The target is HicB-like antitoxin of toxin-antitoxin system domain-containing protein.

Target sequence: MKKDYYVYPAILEKSSDGYGIYFPDLPGCISFADTQEDALKEGREALGLHLSGIEEDNDSIPNPTPIEHIKLEQGEYAILIDVWMPPLRRKDTTVYKRKNVTLPSWLEEYASKQDVNFSEILAKALKQHLGLKDKKNTP

Starting nanobody, numbered sequentially along the chain: QLQLVESGGGLVQAGGSMRLSCAASGTLEIASMGWHRQAPGKQRELVAKILGRFTRYDDSVKGRFTISRDNTKNTVYLQMNSLKVEDTAVYYCAALAWGDPINTYWGQGTQVTVSS

Backbone model:
């Protein structure tokens, strides 16, 4: 059964070259960044991509270790990072589904006069409401 | 299980150099490896750690010691230059494995003695 929401412990450490963040329960799930803020952002992205890859392979997802049980060395800090999975599961090819909606007649009339694309505006508004962002062109 | 075997320790004159090696074997995939040391009457302390390309050093060895890792051999090295009498200790290899975050794996230790 796929979950939409996961929380995993991560280990954050600082060196002269920046920050390392990795998820000890998830082999190979590691990221590096110049600042704490970027380490969190990159770590969350790495977490989501790693979990998405496990799901696509139909492998079992490792259980998260309780944060209080994580062994820490000098200079390390344990943090919890969460991820919401649905945006990461979407393929590049979009399948459109029809939805019937009802609008106030005055609003529909104004929108039609402006030659509005209702589907495009609705999709954009839903993305904004759900906190979804368009994929950035990054490696 | 993960087993760690250190080599390379011994006696060296102050100002000299020495390289320690630690080979890991077993079924676990290694996340990080590092070196700790324990001088007589003192607590074991971190010397250097490597995680991927990321390295950390204790301030007392920064600039003199270099940690490196050969992933194809699951082996970590500690190149120790400009050795001081204060570096005399038993040096322990340590590793953390992916999927086993509640355990640290340790070698048996190798003695490094720096003579004046």

All structures and effects on binding described here come from computational prediction, not from laboratory measurement.

The first variant combines E to M at position 29, in CDR1, with P to S at position 101, in CDR3. It ranks worse than the starting design, which remains the current lead. Before the edits, binder E29 only grazes target P27, whereas P101 rests against target P24, T65 and I70 and shares a backbone hydrogen bond with K71. The variant cannot be placed reliably on the target. Losing the rigid proline ring is a plausible cause, but the two edits cannot be separated.

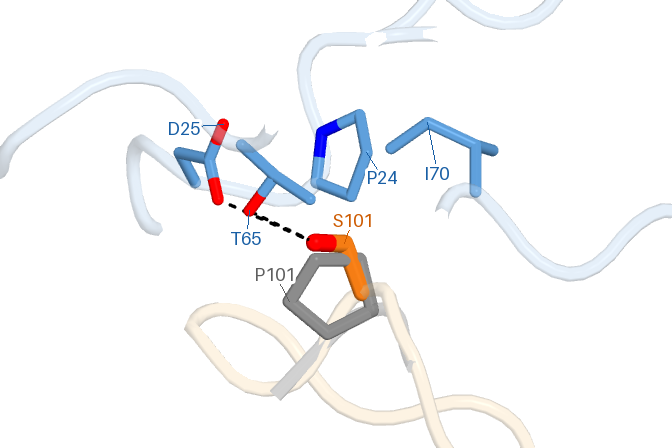
P to S at position 101, with the old side chain in gray, the new one in orange, and target P24, D25, T65 and I70 in blue. Only one of the repeated predictions is pictured each time, with dashes for its possible hydrogen bonds; only those that persist from model to model count as bonds in the text.

Changing I to L at position 102, in CDR3, is expected to hurt binding. The isoleucine lies against H69 in a target helix, while the leucine variant has no dependable modelled arrangement. The two residues differ in branching rather than size, so shape may matter here. The edit is dropped.

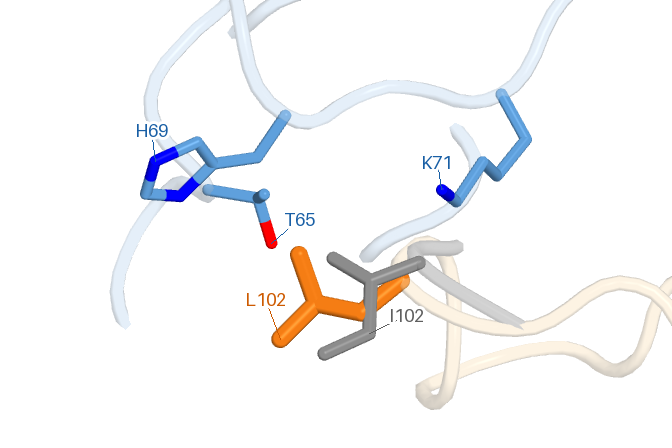
I to L at position 102, with target T65, H69 and K71.

The edit I to A at position 102 is predicted to be beneficial, and this variant becomes the current lead. Alanine gives up the packing against target H69 and only brushes H69 and K71, so added contact cannot explain the gain. Taken with the leucine result, this suggests that a small side chain lets the loop settle more easily beside the target.

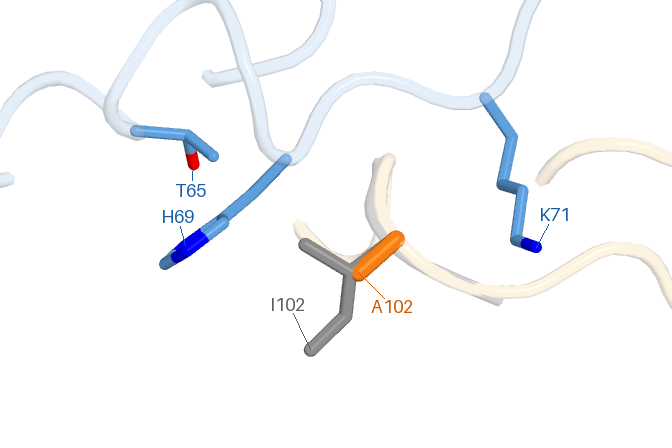
I to A at position 102, beside target T65, H69 and K71.

In CDR2, F to L at position 54 is predicted to be neutral. The phenylalanine spreads across target E13, K14, S15, G18, Y19, G20 and F32, and the smaller leucine keeps only F32. The ring's broad coverage apparently adds little over a compact hydrophobic contact. The current lead is unchanged.

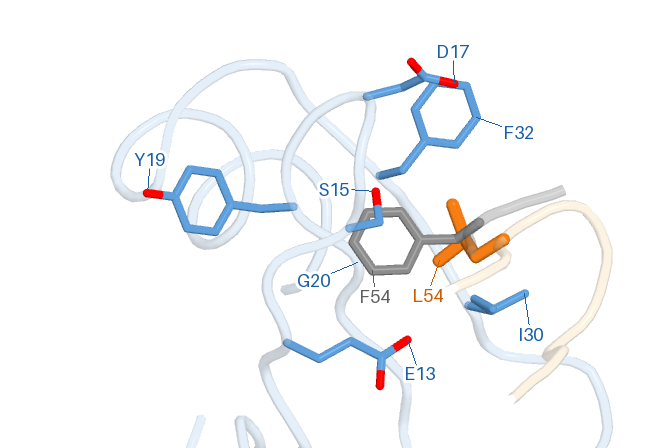
F to L at position 54, with target residues including E13, S15, Y19 and F32.

Pairing F to L at position 54 with L to K at position 96, in CDR3, is predicted to stabilize the complex. Binder L54 now meets target E13, S15 and F32. Where L96 made only glancing contact with target I11 and Y22, K96 donates a hydrogen bond to the backbone of K71 and lies against E73. Binder T104 also gains a hydrogen bond to target E73.

Because the edit at position 54 makes no clear difference alone, the lysine probably supplies the gain, at least alongside L54. Its long, positively charged side chain suits a region bearing target E73 and E76. Both edits are carried forward.

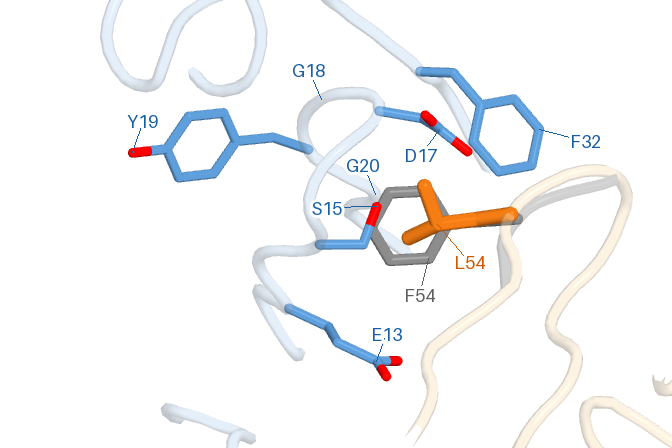
F to L at position 54 in the paired variant, with target residues including E13, S15 and F32.

With L to Y at position 51, in CDR2, the design ranks worse. Leucine sits against target Y22 and I30. Tyrosine keeps these contacts, reaches G20 and hydrogen bonds to E13, but binder L54 loses its own contact with target E13. The larger ring may disturb its neighbors by more than the new hydrogen bond repays, and L51 stays.

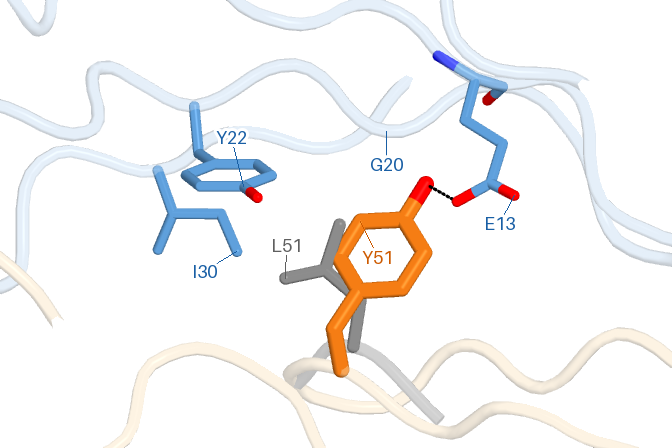
L to Y at position 51, with target E13, G20, Y22 and I30.

The next variant makes two edits, L to R at position 51 and P to V at position 101, and is predicted to be strongly deleterious. No trustworthy complex emerges, so only the old contacts offer clues. Arginine would bring a charge to the hydrophobic patch at target Y22 and I30, while valine would remove the ring that fits against target P24, T65 and I70. Either could be responsible, and neither is kept.

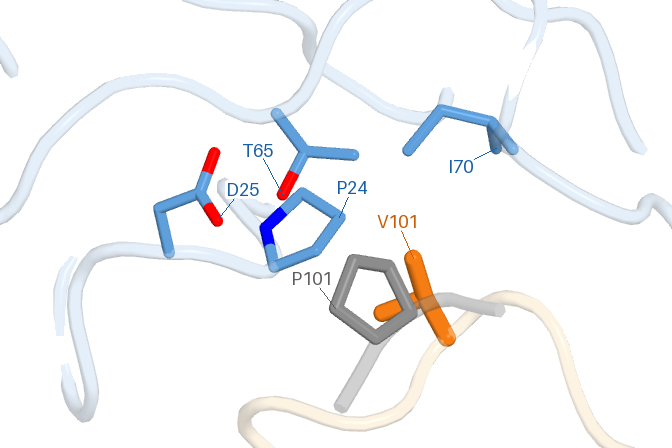
P to V at position 101, with target P24, D25, T65 and I70.

In CDR1, A to V at position 31 is expected to help. Alanine scarcely reaches target Y22, whereas valine's extra methyl groups rest against it, probably filling spare room beside the aromatic side chain. Elsewhere, binder L54 gains contact with target D17 and Y19, and binder R56 packs more closely with target E13. This variant becomes the current lead.

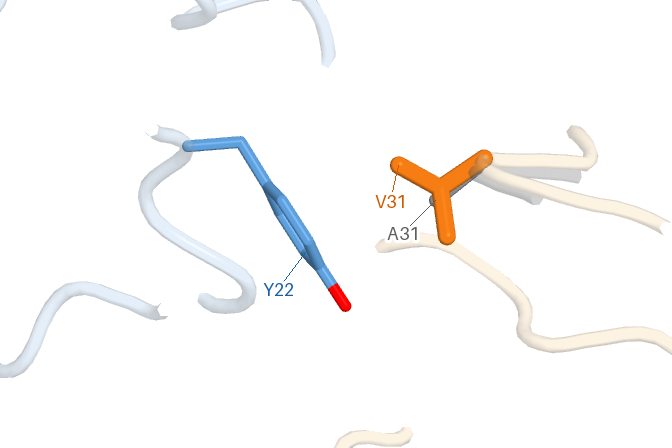
A to V at position 31, next to target Y22.

Changing K to E at position 96 is predicted to destabilize the complex severely. Glutamate hydrogen bonds to target Y22, but it gives up lysine's bond to the K71 backbone and puts a negative charge near target E73 and E76. Binder T104 also loses its hydrogen bond to E73. Charge repulsion is the likely problem, and it is not offset by a salt bridge from binder K49 to target E73 or a new contact between binder L51 and target E13. K96 is retained.

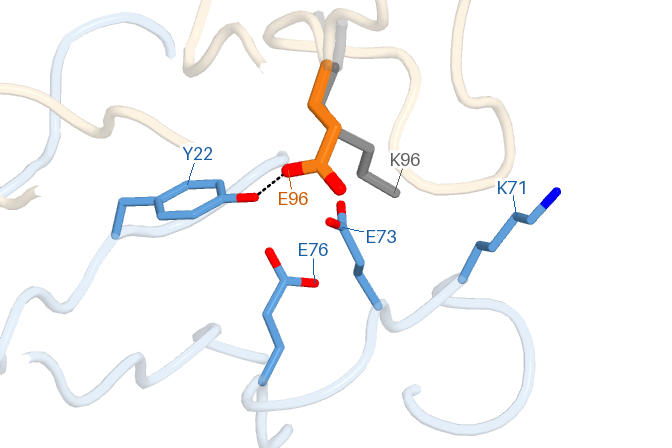
K to E at position 96, with target Y22, K71, E73 and E76.

The edit L to I at position 51 is predicted to be harmful. Both residues touch target Y22 and I30, so the contacts do not explain the difference. Isoleucine branches closer to the backbone and may fit the same space less comfortably. The current lead keeps its leucine.

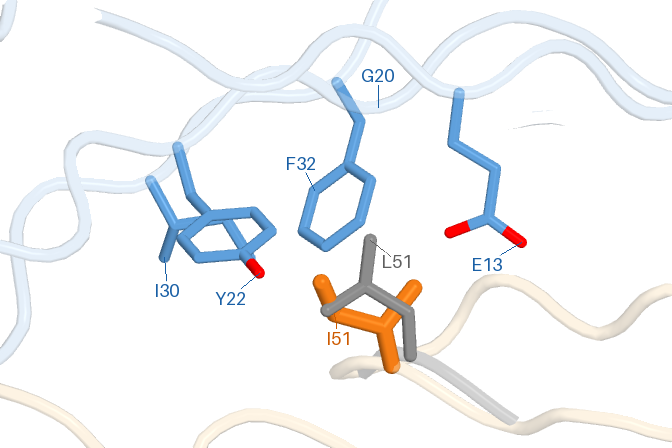
L to I at position 51, with target E13, G20, Y22, I30 and F32.

A variant with P to T at position 101 ranks worse and is set aside. Threonine still touches target P24, but the contacts with T65 and I70 and the backbone hydrogen bond with K71 disappear. Binder W98 also loses touch with target C29, although binder K49 gains a salt bridge to target E73. Since a side-chain edit breaks a backbone interaction, proline probably helps set the shape of the loop.

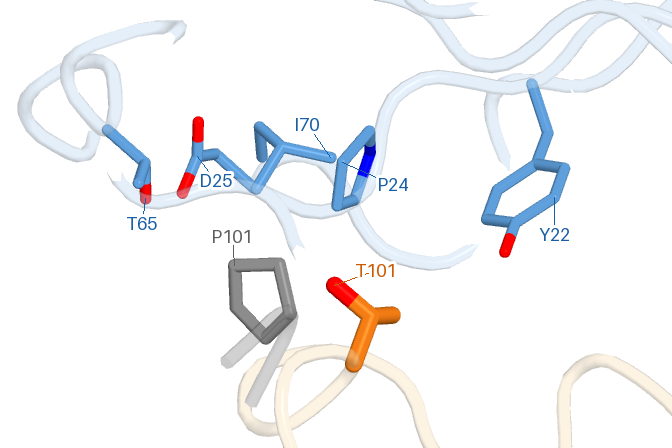
P to T at position 101, with target Y22, P24, D25, T65 and I70.

Within CDR3, W to V at position 98 together with P to M at position 101 is expected to hurt binding greatly. In the current lead, W98 covers target Y22, F23 and P24 and the stretch from L26 to I30. Valine is presumably too small to span that surface, and flexible methionine lacks proline's restraint on the backbone. The variant's position on the target is too uncertain to read new contacts, and neither edit can be blamed alone. Both are discarded.

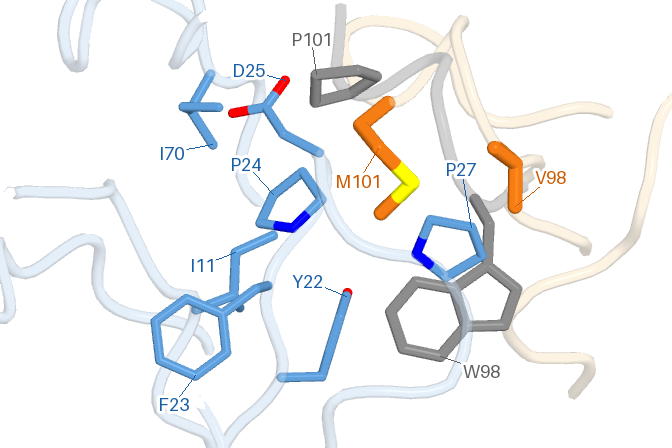
W to V at position 98 and P to M at position 101, with target residues including Y22, F23, P24, P27 and I70.

Combining R to L at position 53, in CDR2, with W to V at position 98 gives a variant that ranks far worse. Binder R53 ordinarily leans on target F32, but the edited nanobody has no convincing placement to compare. This variant and the previous one both lack the tryptophan, which points toward its importance without isolating it. The current lead stands.

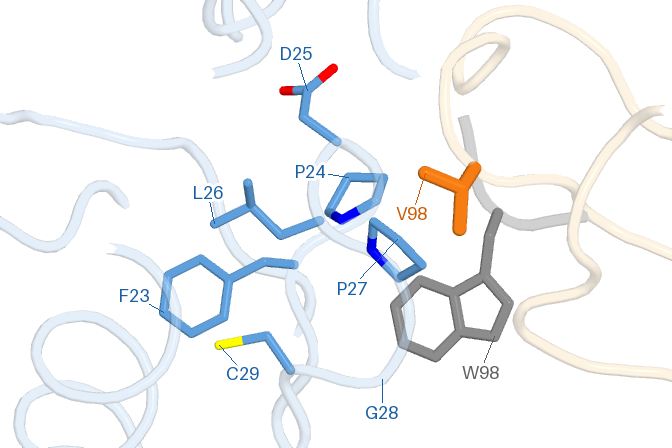
W to V at position 98, with target F23 through C29.

On its own, P to I at position 101 is predicted to be very harmful. Isoleucine touches target Y22 and P24, abandoning T65, I70 and the backbone bond with K71. The hydrogen bonds from binder G99 to target P24 and from binder T104 to target E73 vanish too, as does the contact of W98 with target C29. Binder K49 gains a salt bridge to E73, but hydrophobic bulk seems unable to hold CDR3 as proline does. P101 stays.

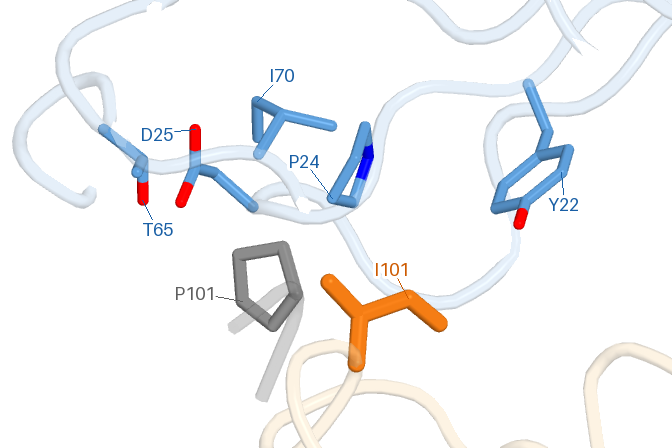
P to I at position 101, with target Y22, P24, D25, T65 and I70.

The edit L to Y at position 54 is predicted to be deleterious. Leucine contacts target S15, D17, Y19 and F32. Tyrosine retains only D17 and F32, while binder L51 picks up contact with F32. Phenylalanine and leucine rank alike in an earlier background, so the added hydroxyl or the changed surroundings may matter more than the ring itself. The edit is not adopted.

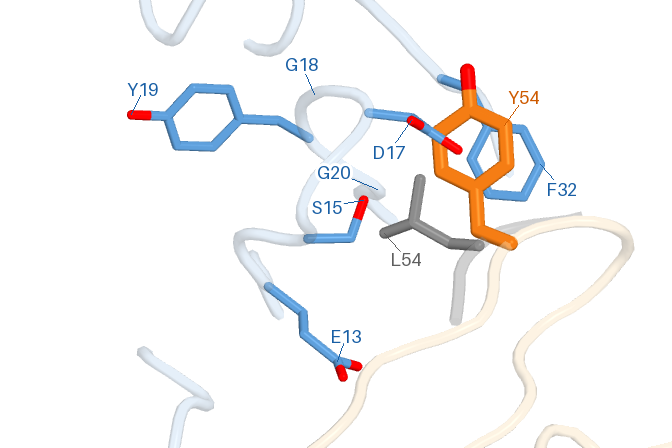
L to Y at position 54, with target residues including S15, D17, Y19 and F32.

In CDR2, R to K at position 56 is predicted to be harmless, with no clear gain. Arginine forms a salt bridge with target E13, hydrogen bonds to the Q74 backbone and lies against S15 and G75. Lysine merely skims this region, so the contacts do not account for the unchanged ranking. A positive charge near E13 may be enough. The current lead keeps R56.

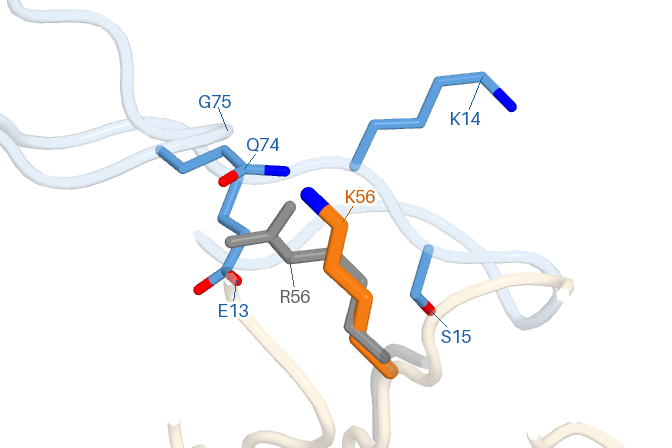
R to K at position 56, with target E13, K14, S15, Q74 and G75.

Together, L to Y at position 51 and P to L at position 101 are predicted to destabilize the complex greatly. No reliable arrangement shows what becomes of the L51 contacts with target Y22 and I30, or of the P101 contacts with target P24, T65 and I70. Tyrosine alone is unfavorable in an earlier background, as are other replacements of the proline, so both edits may contribute. Neither is carried forward.

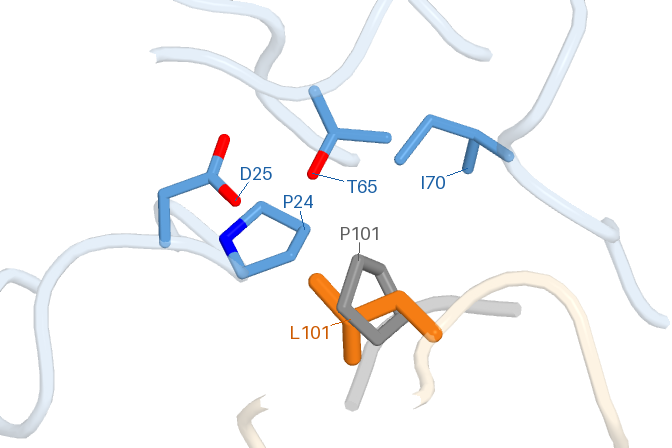
P to L at position 101, with target P24, D25, T65 and I70.

The best design overall carries A to V at position 31, F to L at position 54, L to K at position 96 and I to A at position 102. It ranks far better than the starting nanobody, and its interface is predicted with moderate confidence.

Final sequence: QLQLVESGGGLVQAGGSMRLSCAASGTLEIVSMGWHRQAPGKQRELVAKILGRLTRYDDSVKGRFTISRDNTKNTVYLQMNSLKVEDTAVYYCAAKAWGDPANTYWGQGTQVTVSS

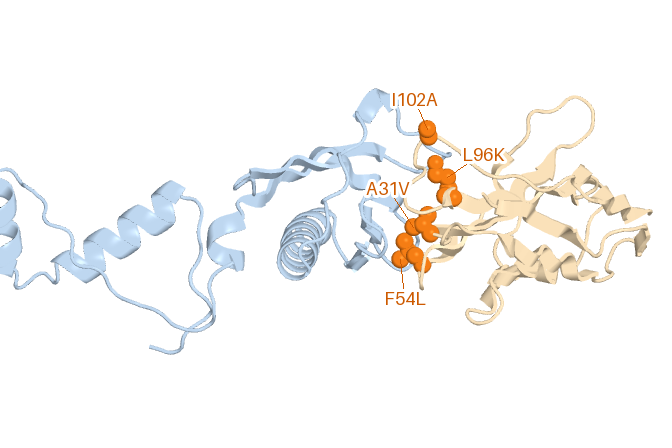
The whole final complex, with the target in pale blue, the binder in pale orange and the side chains that differ from the start as orange spheres.

Against this target, the predictions favor a CDR3 that keeps proline at position 101, fitted against target P24, T65 and I70, and preserves the backbone hydrogen bonds to P24 and K71. The broad ring of binder W98 also appears important, although it is only ever replaced alongside another edit. At position 102, small alanine is preferred to isoleucine or leucine. Outside CDR3, moderately sized hydrophobic side chains fare best: valine at position 31 against target Y22, leucine at 51 against Y22 and I30, and leucine or perhaps phenylalanine at 54 against F32.

The predictions also favor positive charge facing target E13, E73 and E76, supplied by binder K49, K96 and either arginine or lysine at position 56, with T104 hydrogen bonding to E73. They argue against an acidic residue at position 96, tyrosine or isoleucine at 51, tyrosine at 54, and giving up the proline at 101.